# Reading a nanobody interface on a DUF2202 protein

The surface covered by this nanobody lies mostly on helices of a DUF2202 domain-containing protein from Hyphomicrobiales, with a short stretch of loop. It is rich in acidic side chains, interspersed with basic, polar and hydrophobic ones. All structures and binding changes described here were computed, not observed in an experiment.

Target sequence: MQHHIESSCGGNGRGGRRAQGCAGVTAPHDIASPLSPAALSAVIEALEDEYHARAFYRAILERFPGAKPFSHIVEAESRHAAALERVLAAYAVPVPSDRHAGSEEIRRSVPAALACACEIAAQAEIDNVSLYEDKLLPRVAGYQAIESVFSRLMQASRDRHLPAFQRCAARG

Starting nanobody: QLQLVESGGGLVQAGGSMRLSCAASGSTSTYVMGWHRQAPGKQRELVAAIRSYLTNYDDSVKGRFTISRDNTKNTVYLQMNSLKVEDTAVYYCARHYGLYVSAAYWGQGTQVTVSS

Numbering is sequential along each chain and follows no antibody scheme. At the start, the nanobody's first binding loop, CDR1, lay against target E119 and Q123, while CDR2 met target H52, E105, I106, S109 and I120. CDR3 reached target residues from E45 to H52 and from D127 to K135, as well as the target loop at R99 and H100. Each design below was built from, and compared with, the best one so far, called the working design.

## 1. L54S and S102K

Together, L54S and S102K greatly decreased the nanobody's predicted affinity. Binder L54 had rested against target H52, E105, I106 and S109, and binder S102 had hydrogen-bonded to target E45 through both backbone and side chain. The variant could not be placed reliably on the target, and this pairing could not show which mutation was responsible.

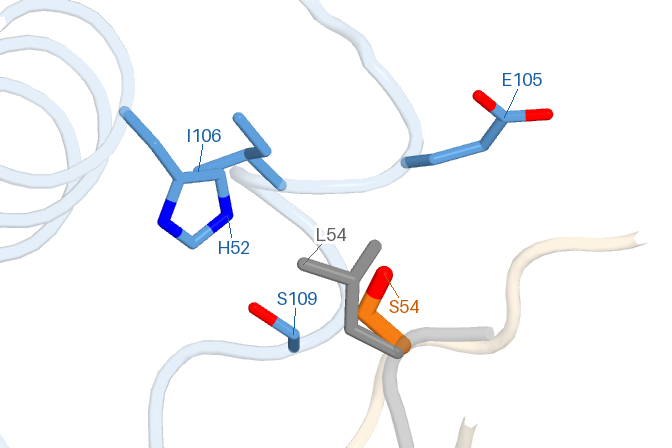
L54S is laid onto the earlier pose near target H52, E105, I106 and S109, with the old side chain gray, the new one orange and target residues blue. Only one of the repeated predictions is pictured each time, with dashes for its possible hydrogen bonds; the description keeps to bonds found in a majority of the models.

## 2. R51Y

If R51Y were made, binding would probably be severely compromised. Binder R51 had leaned on target I120, and with tyrosine no dependable binding arrangement emerged. A rigid ring may fit poorly where arginine's flexible chain can bend along the surface.

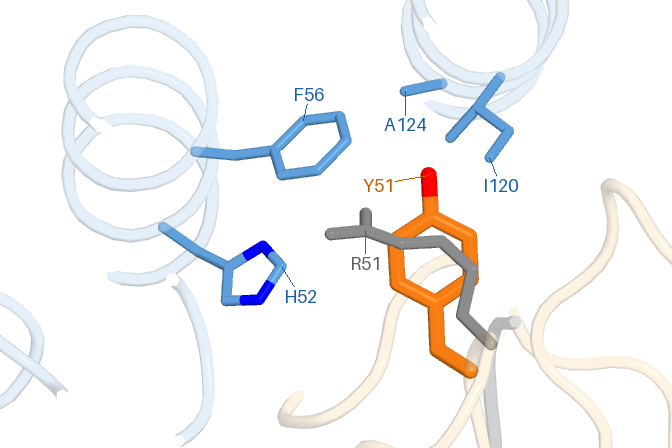
R51Y is shown with target H52, F56, I120 and A124.

## 3. Y31L

In the Y31L variant, predicted binding was stronger than in the working design. Leucine lay against target Q123, as tyrosine had, while binder R51 lost its contact with target I120. The smaller side chain may have fitted more easily, although the contacts gave no clear reason for the gain. Y31L was carried forward.

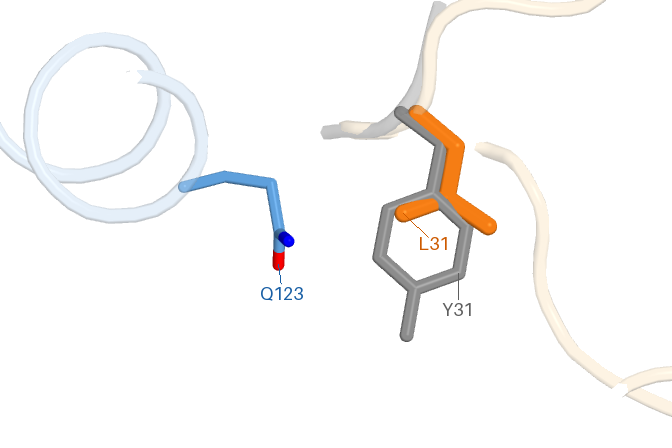
Y31L is shown beside target Q123.

## 4. T28I

The T28I variant looked like a better binder than the working design in the predictions. Neither threonine nor isoleucine made lasting contact with the target from this CDR1 position, but the nanobody shifted on the surface. The effect may have been indirect, perhaps through loop shape. T28I joined Y31L in the working design.

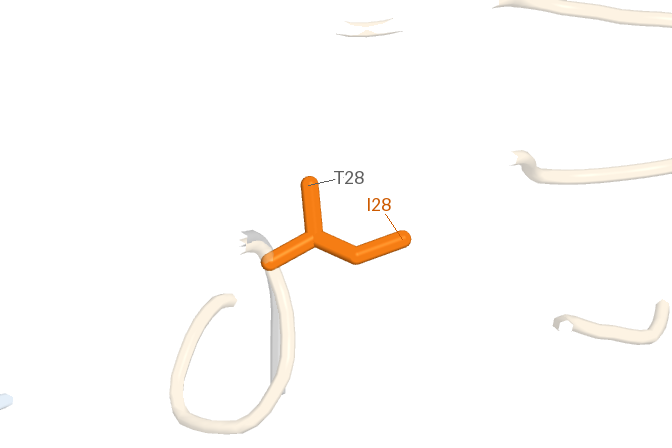
T28I is shown with the old binder laid onto the new pose and no target residue near enough to draw.

## 5. R95K and A103Q

The CDR3 pair R95K and A103Q was predicted to be strongly affinity-reducing. Binder R95 had formed a salt bridge with target D127, whereas binder A103 had only grazed target K135. No trustworthy complex was obtained for the variant. Lysine keeps the positive charge but lacks arginine's reach and broad hydrogen-bonding head, which may have mattered, though the larger glutamine could also have interfered.

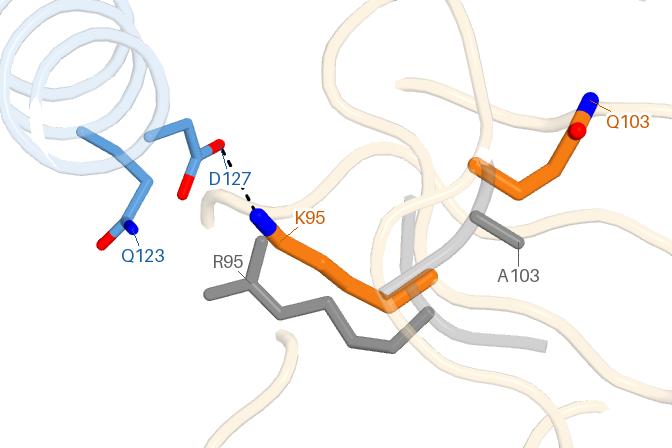
R95K and A103Q are shown with target Q123 and D127.

## 6. S27R and S102Y

After S27R and S102Y, the nanobody was expected to bind much more loosely. Binder position 27, previously without a stable partner, gained a salt bridge to target E119. Binder position 102 exchanged its hydrogen bonds to target E45 for contact with target K135. The nanobody shifted, and its L54, Y97 and V101 parted from target I106, K135 and D49, respectively. A new salt bridge need not make up for losses spread across an interface.

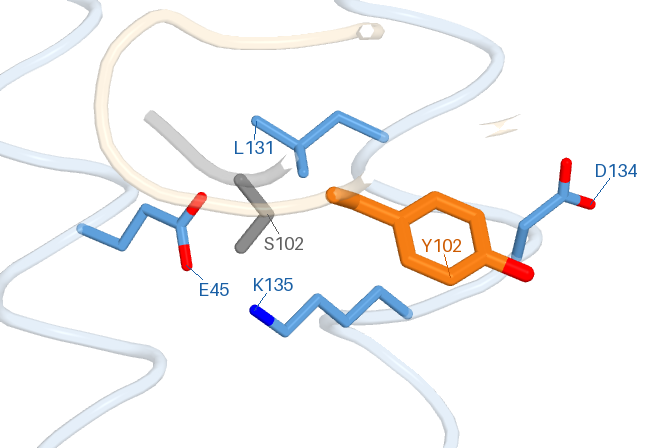
S102Y is shown with target E45, L131, D134 and K135.

## 7. L54K

Within CDR2, L54K decreased the predicted affinity. Leucine had lain against target E105 and I106 in the working design. Lysine instead formed a salt bridge with target D49 and touched target H52, with the nanobody in a different pose. That charge pairing may have come at the cost of a better overall fit.

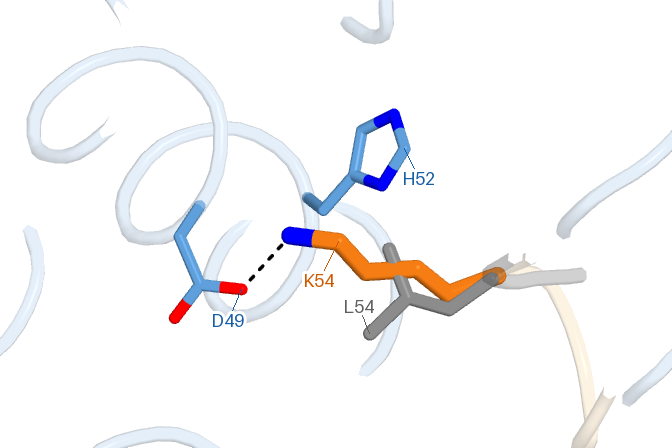
L54K is shown near target D49 and H52, with the old binder laid onto the new pose.

## 8. V101T

With V101T, predicted binding was essentially untouched. The nanobody moved, but threonine met the same target residues as valine: E45, D49 and L131. The two side chains have similar sizes and branched shapes, suggesting that this CDR3 site accepted a hydroxyl when shape was preserved. The working design kept valine.

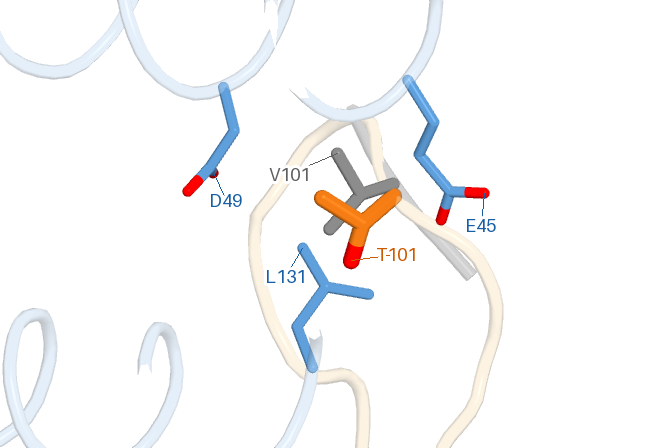
V101T is shown among target E45, D49 and L131.

## 9. S29Y and V101S

In the variant carrying S29Y and V101S, modelled binding was weaker than in the working design. As the pose shifted, binder position 29 went from brushing target C9 to resting on target I120. Binder S101 lost valine's contacts with target D49 and L131 and scarcely reached target E45. Serine may have been too small for a space that threonine could fill, but S29Y could also have contributed.

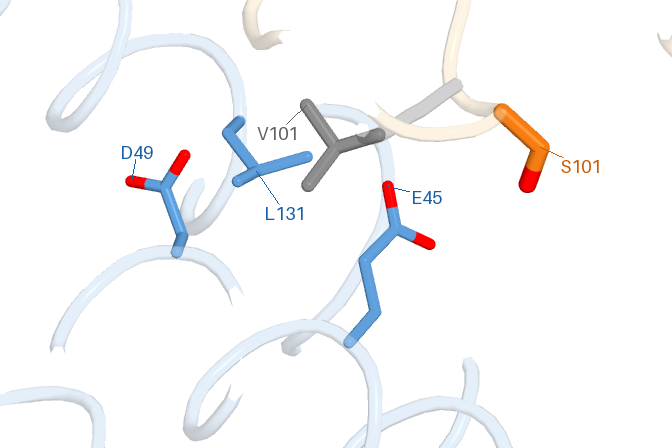
V101S is shown with target E45, D49 and L131.

## 10. S27N and Y97E

The variant with S27N and Y97E looked like a far worse binder in the predictions. Binder S27 had no regular target partner, but binder Y97 had spread across target S130, L131, D134 and K135 and hydrogen-bonded to D134. The variant's placement was left uncertain. Replacing a broad ring with a negative charge beside an aspartate was a plausible cause, although Y97E was not tested alone.

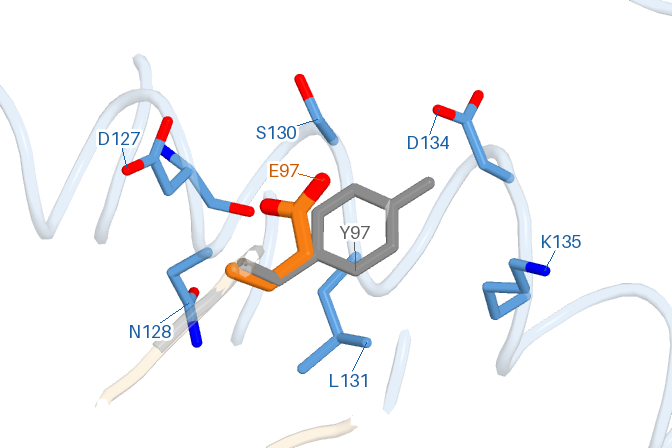
Y97E is laid onto the earlier pose near target D127, S130, L131, D134 and K135.

## 11. M33I and Y53H

Taken together, M33I and Y53H were computed to be affinity-enhancing. Neither binder position, 33 in CDR1 or 53 in CDR2, held a consistent target contact before or after, so direct contacts did not explain the gain. The pose shifted, possibly reflecting a change in how the loops were supported. Both mutations entered the working design.

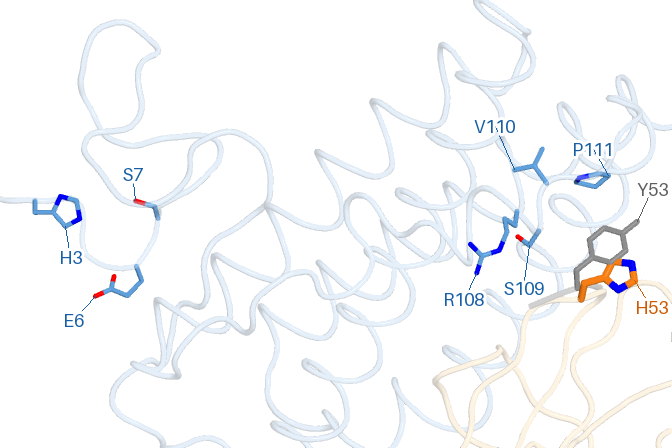
Y53H is shown with nearby target residues, including H3, E6, R108 and S109.

## 12. L54E and T55K

After L54E and T55K, the nanobody was predicted to bind more tightly. Binder L54 had contacted target E105, I106 and S109, whereas glutamate lay against target H52 and S109 and hydrogen-bonded to that histidine. Binder position 55 went from a glancing touch on target E105 to a backbone hydrogen bond with it. Elsewhere, binder R51 gained contact with target F56, and binder L99 with target H52.

The pair may have seated CDR2 better on this partly polar patch. Although lysine near glutamate suggests a salt bridge, the modelled link from binder K55 was a backbone hydrogen bond. Both mutations were kept, and neither could be credited alone.

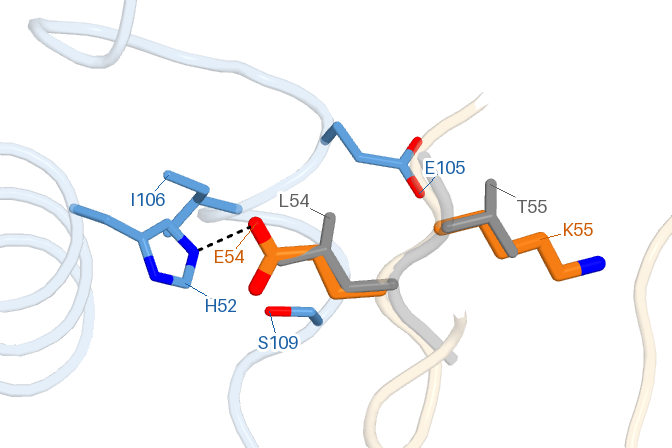
L54E and T55K are shown with target H52, E105, I106 and S109.

## 13. Y100H and S102K

If Y100H and S102K were made, binding would be expected to suffer badly. Binder Y100 had nestled against target E48, H52, R99 and H100, while binder S102 had hydrogen-bonded to target E45. The variant found no convincing position on the target. S102K had also been present in design 1, which cast suspicion on it without clearing Y100H.

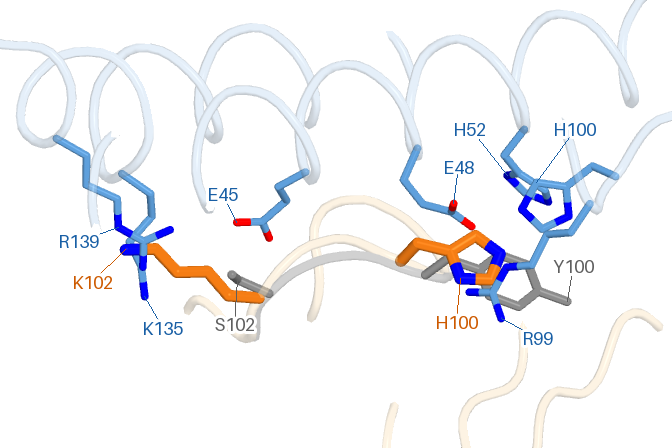
Binder mutations Y100H and S102K are laid onto the earlier pose near target E45, E48, H52, R99, H100 and K135.

## 14. S52T and A103V

With S52T and A103V, predicted binding was about as strong as in the working design. Binder S52 had skimmed target S109 and I120, and threonine settled more fully against I120. At binder position 103, valine remained as marginal a neighbor of target K135 as alanine had been. These sites seemed to have room for a little more bulk, but neither mutation was kept.

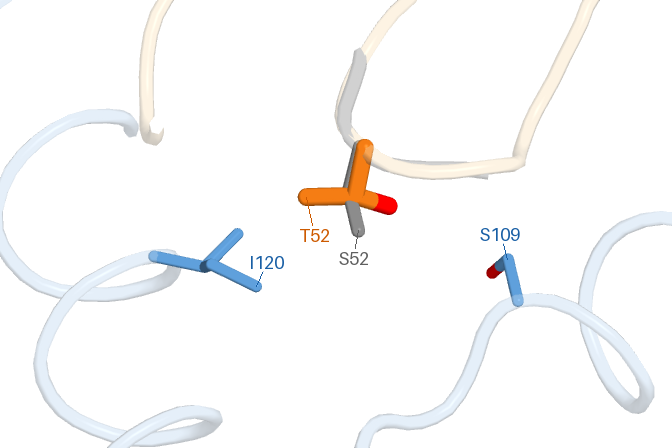
Binder mutation S52T is shown beside target S109 and I120.

## 15. R51F and V101M

As modelled, the variant with R51F and V101M looked like a much poorer binder than the working design. Binder F51 retained contact with target I120 but lost target F56. Binder M101 kept valine's partners and added target E48.

The changes spread further. Binder S52 gained contact with target S109, and binder E54 moved from target S109 to E105. Binder K55 lost its backbone hydrogen bond to target E105, and binder L99 left target H52. The outcome echoed R51Y, again suggesting that a ring was unsuitable at binder position 51, though the longer methionine may also have disturbed the fit.

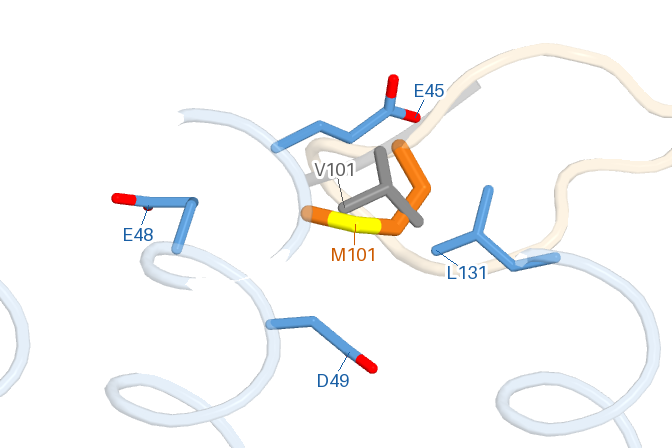
V101M is shown with target E45, E48, D49 and L131.

## 16. Y100L

On its own, Y100L was predicted to be affinity-reducing. Leucine preserved tyrosine's contacts with target E48 and H100 but lost those with target H52 and R99. The broad aromatic ring probably spanned this meeting of helix and loop better than leucine could.

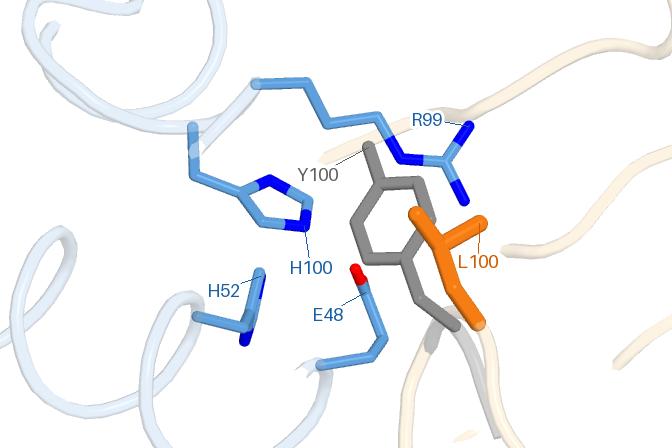
Binder mutation Y100L is shown among target E48, H52, R99 and H100.

## 17. H96E

After H96E, the nanobody was expected to bind far more loosely. Binder H96 had made only faint contact with target D127, yet the variant yielded no reliable complex. A negative charge near that aspartate may have been repelled, or may have disturbed the neighboring salt bridge made by binder R95. Faint contact did not make this position safe to change.

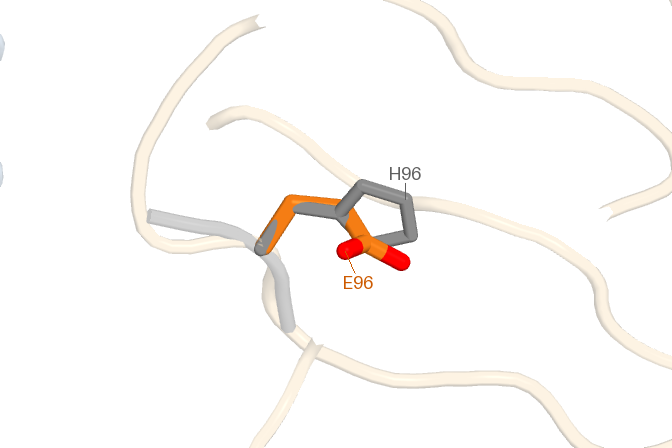
H96E is laid onto the earlier pose, with no target residue near enough to draw.

## 18. S102R

Within CDR3, S102R sharply decreased the predicted affinity. Serine had hydrogen-bonded to target E45, and with arginine the nanobody could not be positioned with confidence. Although arginine and glutamate carry opposite charges, the close approach needed for a backbone hydrogen bond probably left little room for a long side chain. This single mutation supported the same reading of the earlier designs containing S102K or S102Y.

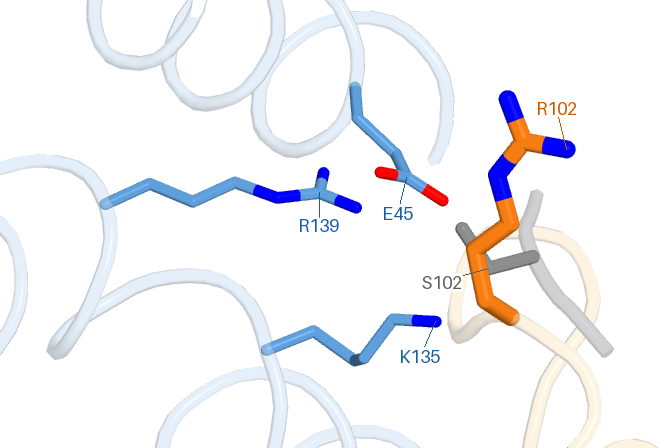
S102R is laid onto the earlier pose near target E45, K135 and R139.

## The best design and what this target wants

Design 12 ranked highest, carrying T28I, Y31L, M33I, Y53H, L54E and T55K. Its predicted binding was far better than that of the starting nanobody, and its interface was modelled with confidence.

Final sequence: QLQLVESGGGLVQAGGSMRLSCAASGSISTLVIGWHRQAPGKQRELVAAIRSHEKNYDDSVKGRFTISRDNTKNTVYLQMNSLKVEDTAVYYCARHYGLYVSAAYWGQGTQVTVSS

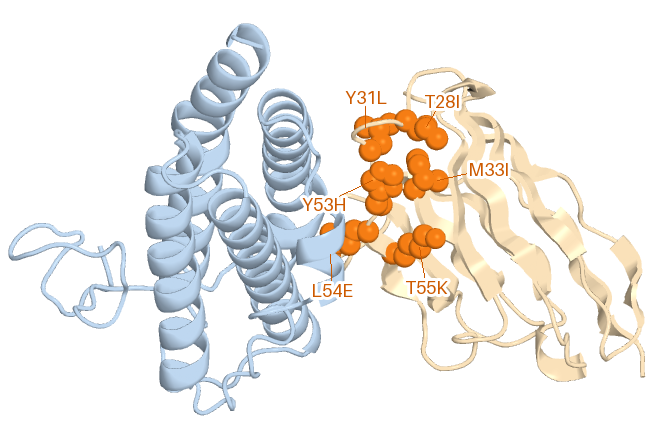
The whole final complex is shown with the target pale blue, the binder pale orange and the side chains that differ from the start as orange spheres.

The predictions favored keeping the CDR3 contacts intact: binder R95 paired with target D127, binder Y97 across target S130, L131, D134 and K135, and binder Y100 spanning target E48, H52, R99 and H100. The evidence for R95 and Y97 came only from paired mutations. Binder position 101 did best with a compact, branched valine or threonine, and position 102 with a small serine hydrogen-bonded to target E45.

In the other loops, the predictions favored binder L31 against target Q123, a flexible binder R51 against target F56 and I120, and the binder pair E54 and K55 hydrogen-bonded to target H52 and E105. Binder I28, and I33 together with H53, appeared to help indirectly.

The predictions argued against bulky residues at binder position 102, aromatic rings at 51, lysine at 54, leucine at 100 and glutamate at 96 or, less certainly, 97. Even on this acid-rich surface, they favored side chains that fitted the local shape and hydrogen-bonding partners over simply adding positive charge.